Designing a minibinder for a Vibrio ATPase

Target, an ATPase from Vibrio: MDSEYSALMATKVLCESWKVMGALKPSNTSYISDSIISERLPDISPSELSFIISDEQLRKSKEAHRWADMDRITSFERLNDFQAVFYDNSDGYPKVTLLATGDYNDDGLEDVILLKENSVLSGSYGSTHGYVLSRLQENGSYELIKEW

Starting binder: DLEHYLRELADEDPEEAEAIAKIQLSFMPALFSDPDDPERREEALRSFEEEAEGLSSANRELLRDIAAELLRQRQ

A model of the two together, with the target as the first chain:
Amino acid sequence: MDSEYSALMATKVLCESWKVMGALKPSNTSYISDSIISERLPDISPSELSFIISDEQLRKSKEAHRWADMDRITSFERLNDFQAVFYDNSDGYPKVTLLATGDYNDDGLEDVILLKENSVLSGSYGSTHGYVLSRLQENGSYELIKEW
Amino acid sequence: DLEHYLRELADEDPEEAEAIAKIQLSFMPALFSDPDDPERREEALRSFEEEAEGLSSANRELLRDIAAELLRQRQ
């Protein structure tokens, strides 16, 4: 039962990720960071990327502008050029993967496609989410375009 | 259709379906993040082969066909 549900949700996320990646077009302009997967990613990412497990965290995420403003991240572990773990003070360890870049919403700007795999150290629960982020101006924050 | 196949696989063999999803996520970033770095692409393909050893041969070929199609679409 639970393994079938987990497999169906993972399949849904994968299929939507393929559709998003397949829809990408060449961009004309880019404001994305030179190193997208970096320790600074939470500072400029929307709070929707945070690992939310309670109503209090959900309420705080609506007041926070950036992922880092949640005050949850305790350490950063780079796995490779396109993956890192942002360890969390709620026993969570979200892993972020850079899937692709390109123009998703036809505004000519390069967008970022991320995958986040949420896990907890003390349990077996996990979830996977995808995000399209856009940086609309030099030195701006990433804005959430799509979440799945 | 591919989505239908994978949803049916998730009912029939959920471990295989979940493995396919996780392996694809591991593989695709290297293909799209470093198009001009053949050494990193080769390393990513090696990682794919290692992680895909537990899949059926049909599903390994399916993943390769999907990756090839996505690369063609990006050109």

All structures and binding effects described here are computed, and none has been measured.

Mutant 1. Binder E18, in helix 2, hydrogen-bonds to target S6 and rests against target A7. What does E18M do? Prediction: binding improves, and this mutant becomes the incumbent, the best design so far. Methionine gives up the hydrogen bond but lies across target S6, A7 and A10. These small helical residues probably suit a flexible nonpolar chain better than a carboxylate.

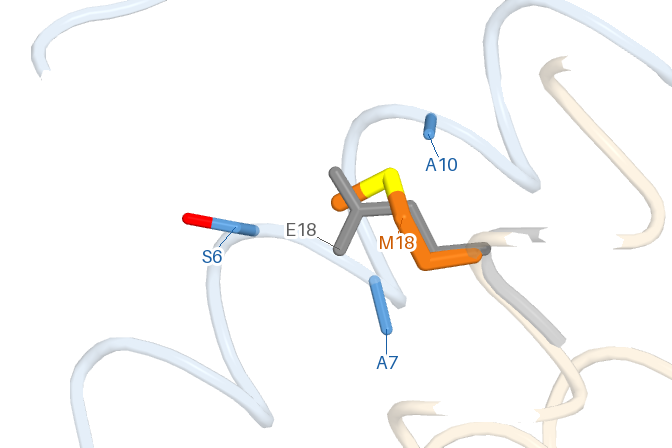
E18M beside target S6, A7 and A10, with the old side chain gray, the new one orange and target residues blue. Only one of the repeated predictions is pictured each time, with dashes for its possible hydrogen bonds; the text goes by what most predictions agree on, which may be fewer bonds.

Mutant 2. In the incumbent, helix 1 residue E3 touches target C15 and forms a salt bridge with target K19. How does E3A fare? Prediction: it is far inferior by the score, so E3 stays. No reliable binding mode emerges. Alanine has neither the charge nor the reach of glutamate, which may explain the loss.

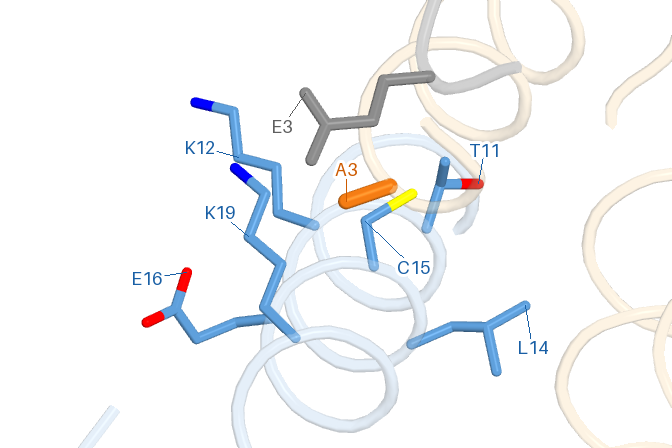
E3A overlaid on the incumbent's pose, near target T11, C15 and K19.

Mutant 3. In binder helix 2, L25 contacts target L14 and L115, while P29 meets target F82, T97 and L99. What follows from L25N with P29E? Prediction: the pair greatly destabilizes the complex and is dropped. The binder's placement becomes uncertain. An amide and a carboxylate would be costly to bury on this largely nonpolar surface, though their separate effects are unknown.

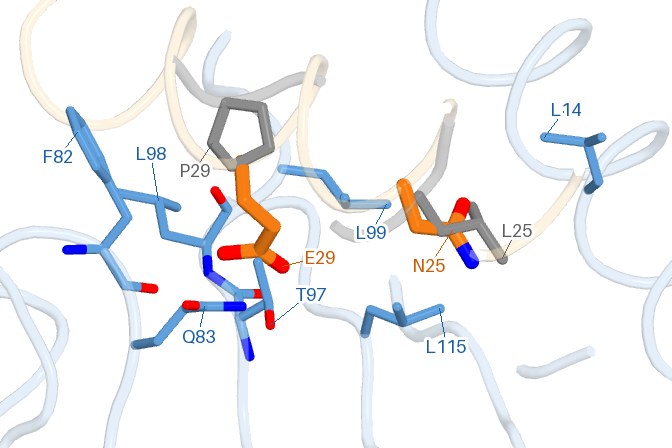
L25N and P29E overlaid on the incumbent's pose, near target L14, F82, L99 and L115.

Mutant 4. Binder E3 still lies against target C15 and pairs with target K19. What is the effect of E3Y? Prediction: binding is weaker, and the incumbent stands. The model gives no dependable arrangement of the partners. Tyrosine offers bulk but no negative charge, so losing the salt bridge is a plausible cause.

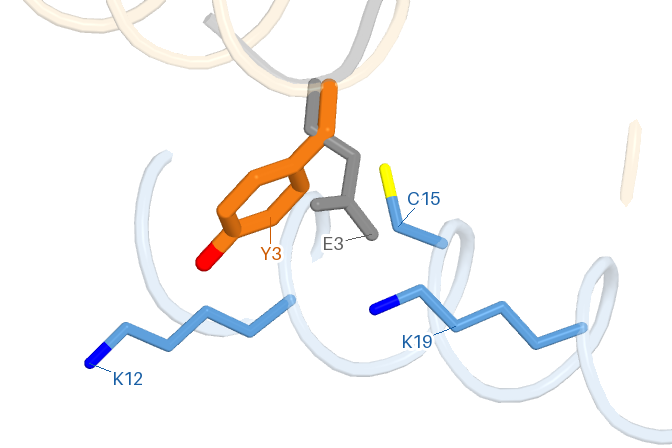
E3Y with target K12, C15 and K19.

Mutant 5. Binder M18 covers target S6, A7 and A10. How does M18A compare? Prediction: it underperforms badly in silico, and methionine is kept. With no trustworthy pose to inspect, the likeliest explanation is that alanine is too short to reach these small target residues. Being nonpolar is apparently not enough.

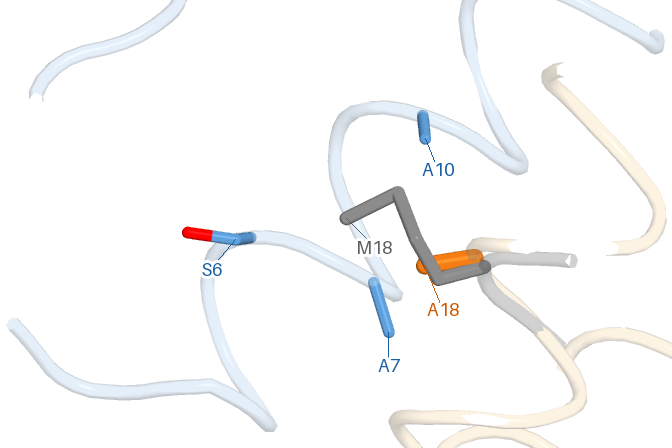
M18A with target S6, A7 and A10.

Mutant 6. D11, in binder helix 1, sits close to target E4, which is also acidic. What happens with D11K? Prediction: the edit stabilizes the complex and joins E18M in the incumbent. Lysine settles against target E4, and binder P14 picks up a contact with target S3. Relief of charge repulsion probably accounts for the gain, although no salt bridge is modelled.

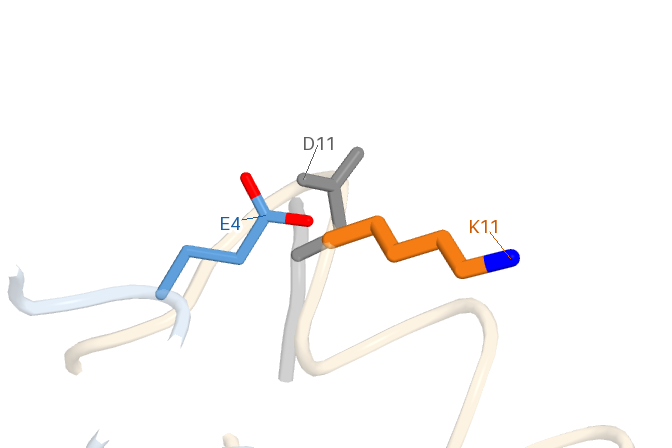
D11K with target E4.

Mutant 7. Binder M18 now rests on target S6 and A10. What does M18I change? Prediction: binding is about the same, and the incumbent keeps M18. Isoleucine touches target S6 and A7 instead. Taken with the glutamate and alanine results, this suggests that the position needs a sizeable nonpolar group, with some freedom in its shape.

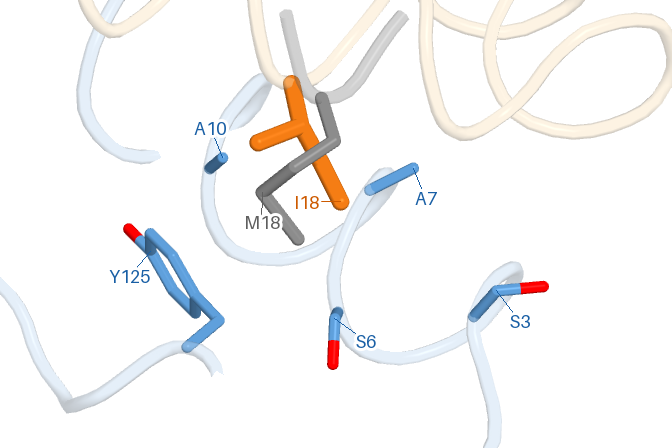
M18I with target S3, S6, A7, A10 and Y125.

Mutant 8. Binder L2, in helix 1, leans on target W18, and binder P14, in helix 2, meets target S3 and E4. How do L2S and P14Q fare together? Prediction: binding is much weaker, and neither edit is kept. The complex cannot be modelled with confidence. Serine would offer the tryptophan less nonpolar cover, and glutamine lacks the rigidity of proline. Either or both could be responsible.

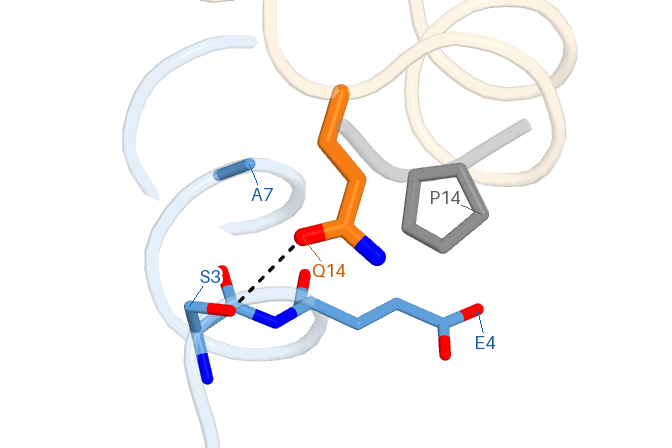
P14Q with target S3, E4 and A7.

Mutant 9. With K11 now in the binder, E3 retains its contact with target C15 and its salt bridge to target K19. What does E3Y do in this setting? Prediction: it is inferior by the score, so E3 remains. This time tyrosine is seen against target C15, and binder L6 gains a contact with target T11. The salt bridge is gone, and the packing seems unable to make up for it.

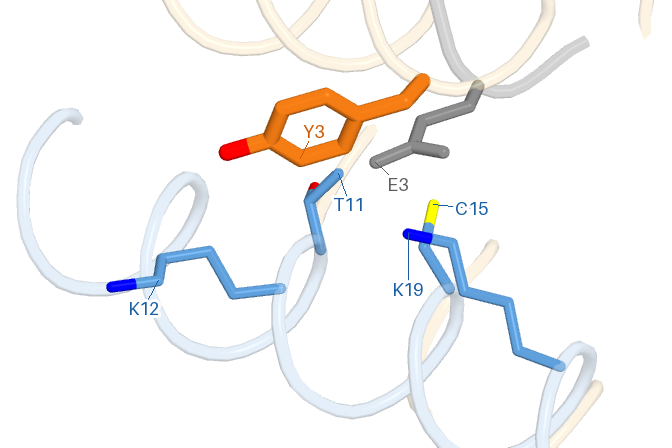
E3Y with target T11, K12, C15 and K19.

Mutant 10. A10, in binder helix 1, fits against target A7 and L8. What is the result of A10P? Prediction: binding is severely impaired, and alanine stays. No convincing pose is found. Proline lacks the backbone NH used in helical hydrogen bonding, so it may distort helix 1 where it meets the target.

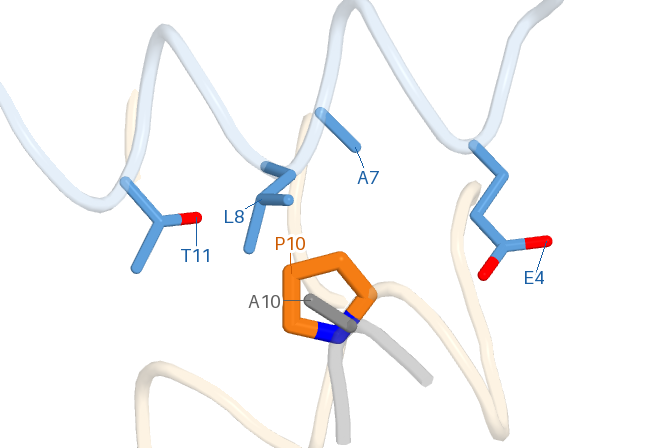
A10P with target E4, A7, L8 and T11.

Mutant 11. A30, in binder helix 2, only grazes F82 in a target loop. How does A30K perform? Prediction: it outperforms the incumbent in silico and takes its place. Lysine makes fuller contact with target F82, perhaps by laying the hydrocarbon part of its side chain along the aromatic ring.

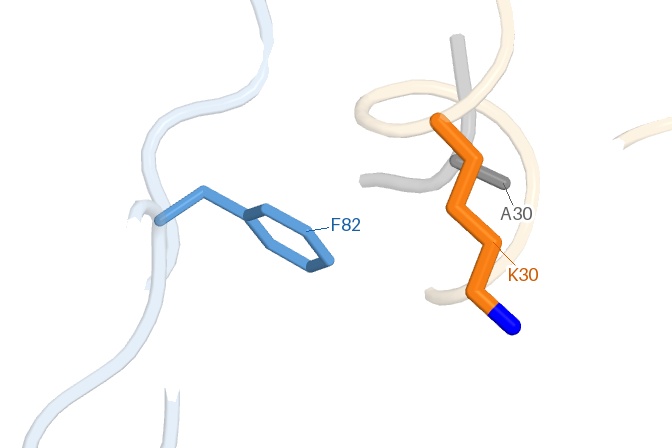
A30K with target F82.

Mutant 12. Binder A10 touches target A7 and L8, and binder L25 touches target L14 and L115. What comes of A10P with L25Y? Prediction: the mutant is far inferior by the score and is discarded. Proline keeps alanine's partners, while tyrosine keeps leucine's, reaches target E117 and T128, and hydrogen-bonds to the backbone of target A10. Binder S33 also meets target F82. However, binder L2, E3 and A21 lose their packing on target W18, C15 and L14, respectively, suggesting a shifted fit. A10P was already very damaging alone, so the effect of L25Y remains unclear.

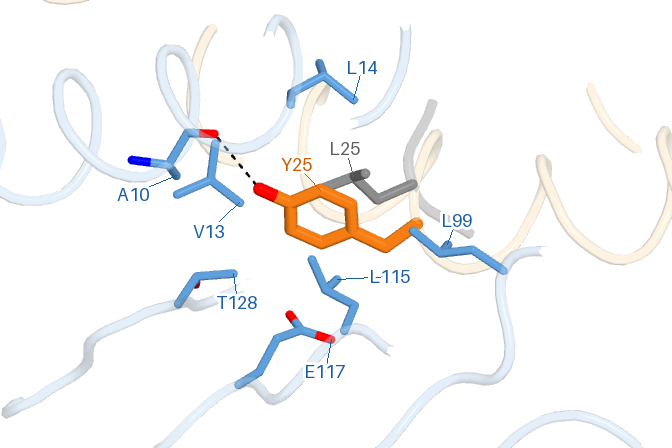
L25Y with target A10, L14, L115, E117 and T128.

Mutant 13. Q73, in binder helix 4, just brushes target G22. What does Q73G do? Prediction: binding is essentially unchanged, and the incumbent keeps Q73. Glycine makes no consistent contact with the target, so the glutamine probably contributes little at this edge of the interface.

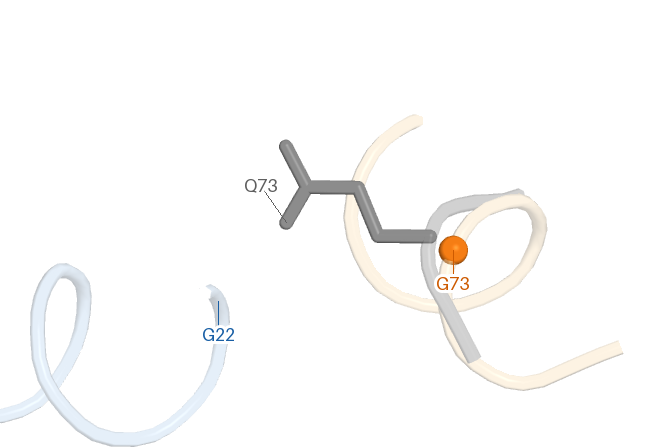
Q73G with target G22.

Mutant 14. Binder P29 contacts target F82, T97 and L99, and its neighbor K30 lies on target F82. How do P29A and K30A fare together? Prediction: binding is stronger, and both edits are carried forward. Both alanines touch target F82, binder A29 keeps target L99 but not T97, and binder S33 gains a contact with target F82. Because K30A undoes an earlier edit, this design differs from mutant 6 only by P29A, and its advantage over that mutant belongs to this edit. Removing proline may let helix 2 settle more comfortably. Whether K30A itself helps is unresolved.

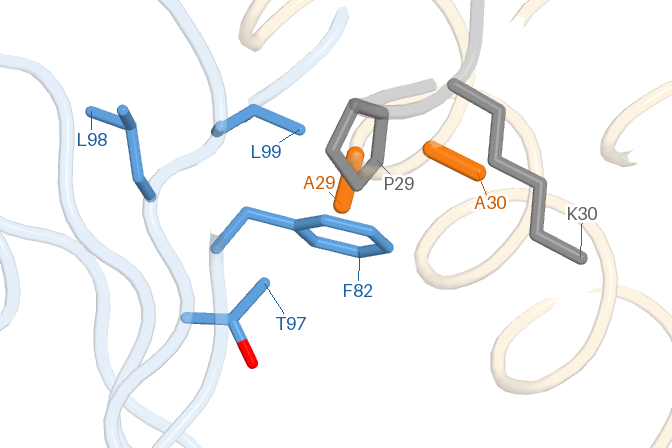
P29A and K30A with target F82, T97, L98 and L99.

Mutant 15. Binder A10 sits against target A7 and L8, and binder K11 against target E4. What happens with A10G and K11Q? Prediction: the complex is strongly destabilized, and the incumbent is retained. The binding geometry is left in doubt. Glycine removes a packing methyl group and tends to loosen helices, while glutamine removes a positive charge near the target's glutamate. The two effects cannot be separated here.

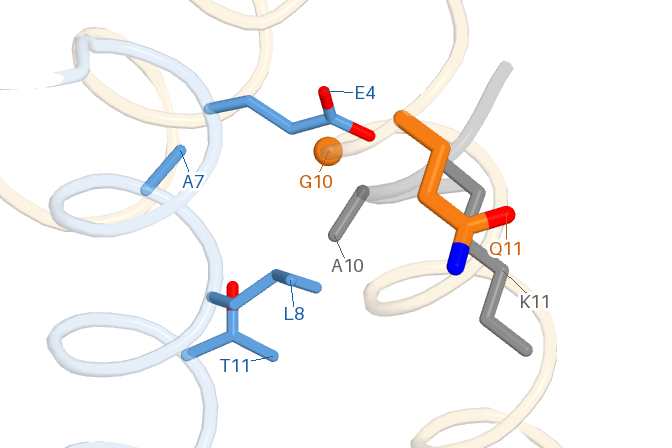
A10G and K11Q with target E4, A7, L8 and T11.

Mutant 16. In binder helix 1, R7 rests on target L8 and K11 on target E4. What is the effect of R7S with K11H? Prediction: the mutant is superior by the score and becomes the incumbent. Serine only skims target L8 and T11, while histidine hydrogen-bonds to target E4. That bond, or the removal of a bulky charged group beside the target's leucine, could explain the gain, but neither edit is tested alone.

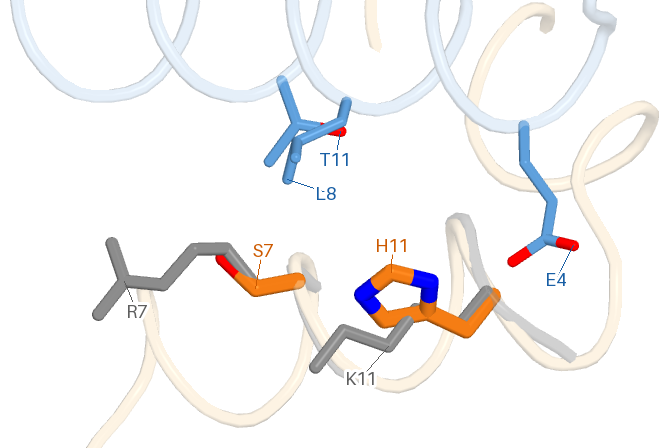
R7S and K11H with target E4, L8 and T11.

Mutant 16 is the best design overall. It carries R7S, D11H, E18M and P29A, and is predicted to bind far better than the starting binder.

Final binder: DLEHYLSELAHEDPEEAMAIAKIQLSFMAALFSDPDDPERREEALRSFEEEAEGLSSANRELLRDIAAELLRQRQ

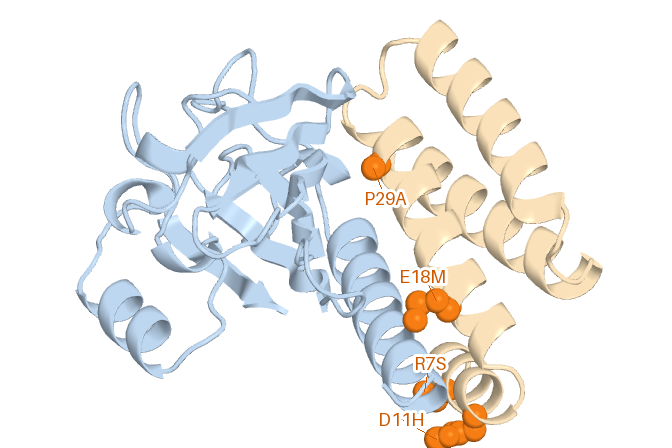
The final complex, with the target pale blue, the binder pale orange and the side chains that differ from the start as orange spheres.

The predictions favor a largely nonpolar interface with a few well-matched polar contacts. Along the target helix, they favor methionine or isoleucine at binder position 18, over target S6, and alanine at binder position 10, against target A7 and L8. Binder position 3 does best as glutamate, paired with target K19. Position 11, facing target E4, does better as lysine than as aspartate, and better again as histidine when serine occupies position 7. Near target F82 and L99, alanine is preferred to proline at binder position 29, while the best choice at position 30 remains open.

In the final model, binder L2, L6, Q24, M28, L63 and I66 surround target W18, and binder L25 covers target L14 and L115. Binder R40 forms a salt bridge with target D81, and binder R74 hydrogen-bonds to the backbone of target T101. None of these binder residues is edited alone, so their individual importance is unknown.

The predictions argue against alanine or tyrosine at binder position 3, proline at 10, aspartate at 11, and alanine or glutamate at 18. They also disfavor the pairs L2S with P14Q, L25N with P29E, and A10G with K11Q, without showing which edit in each does the harm.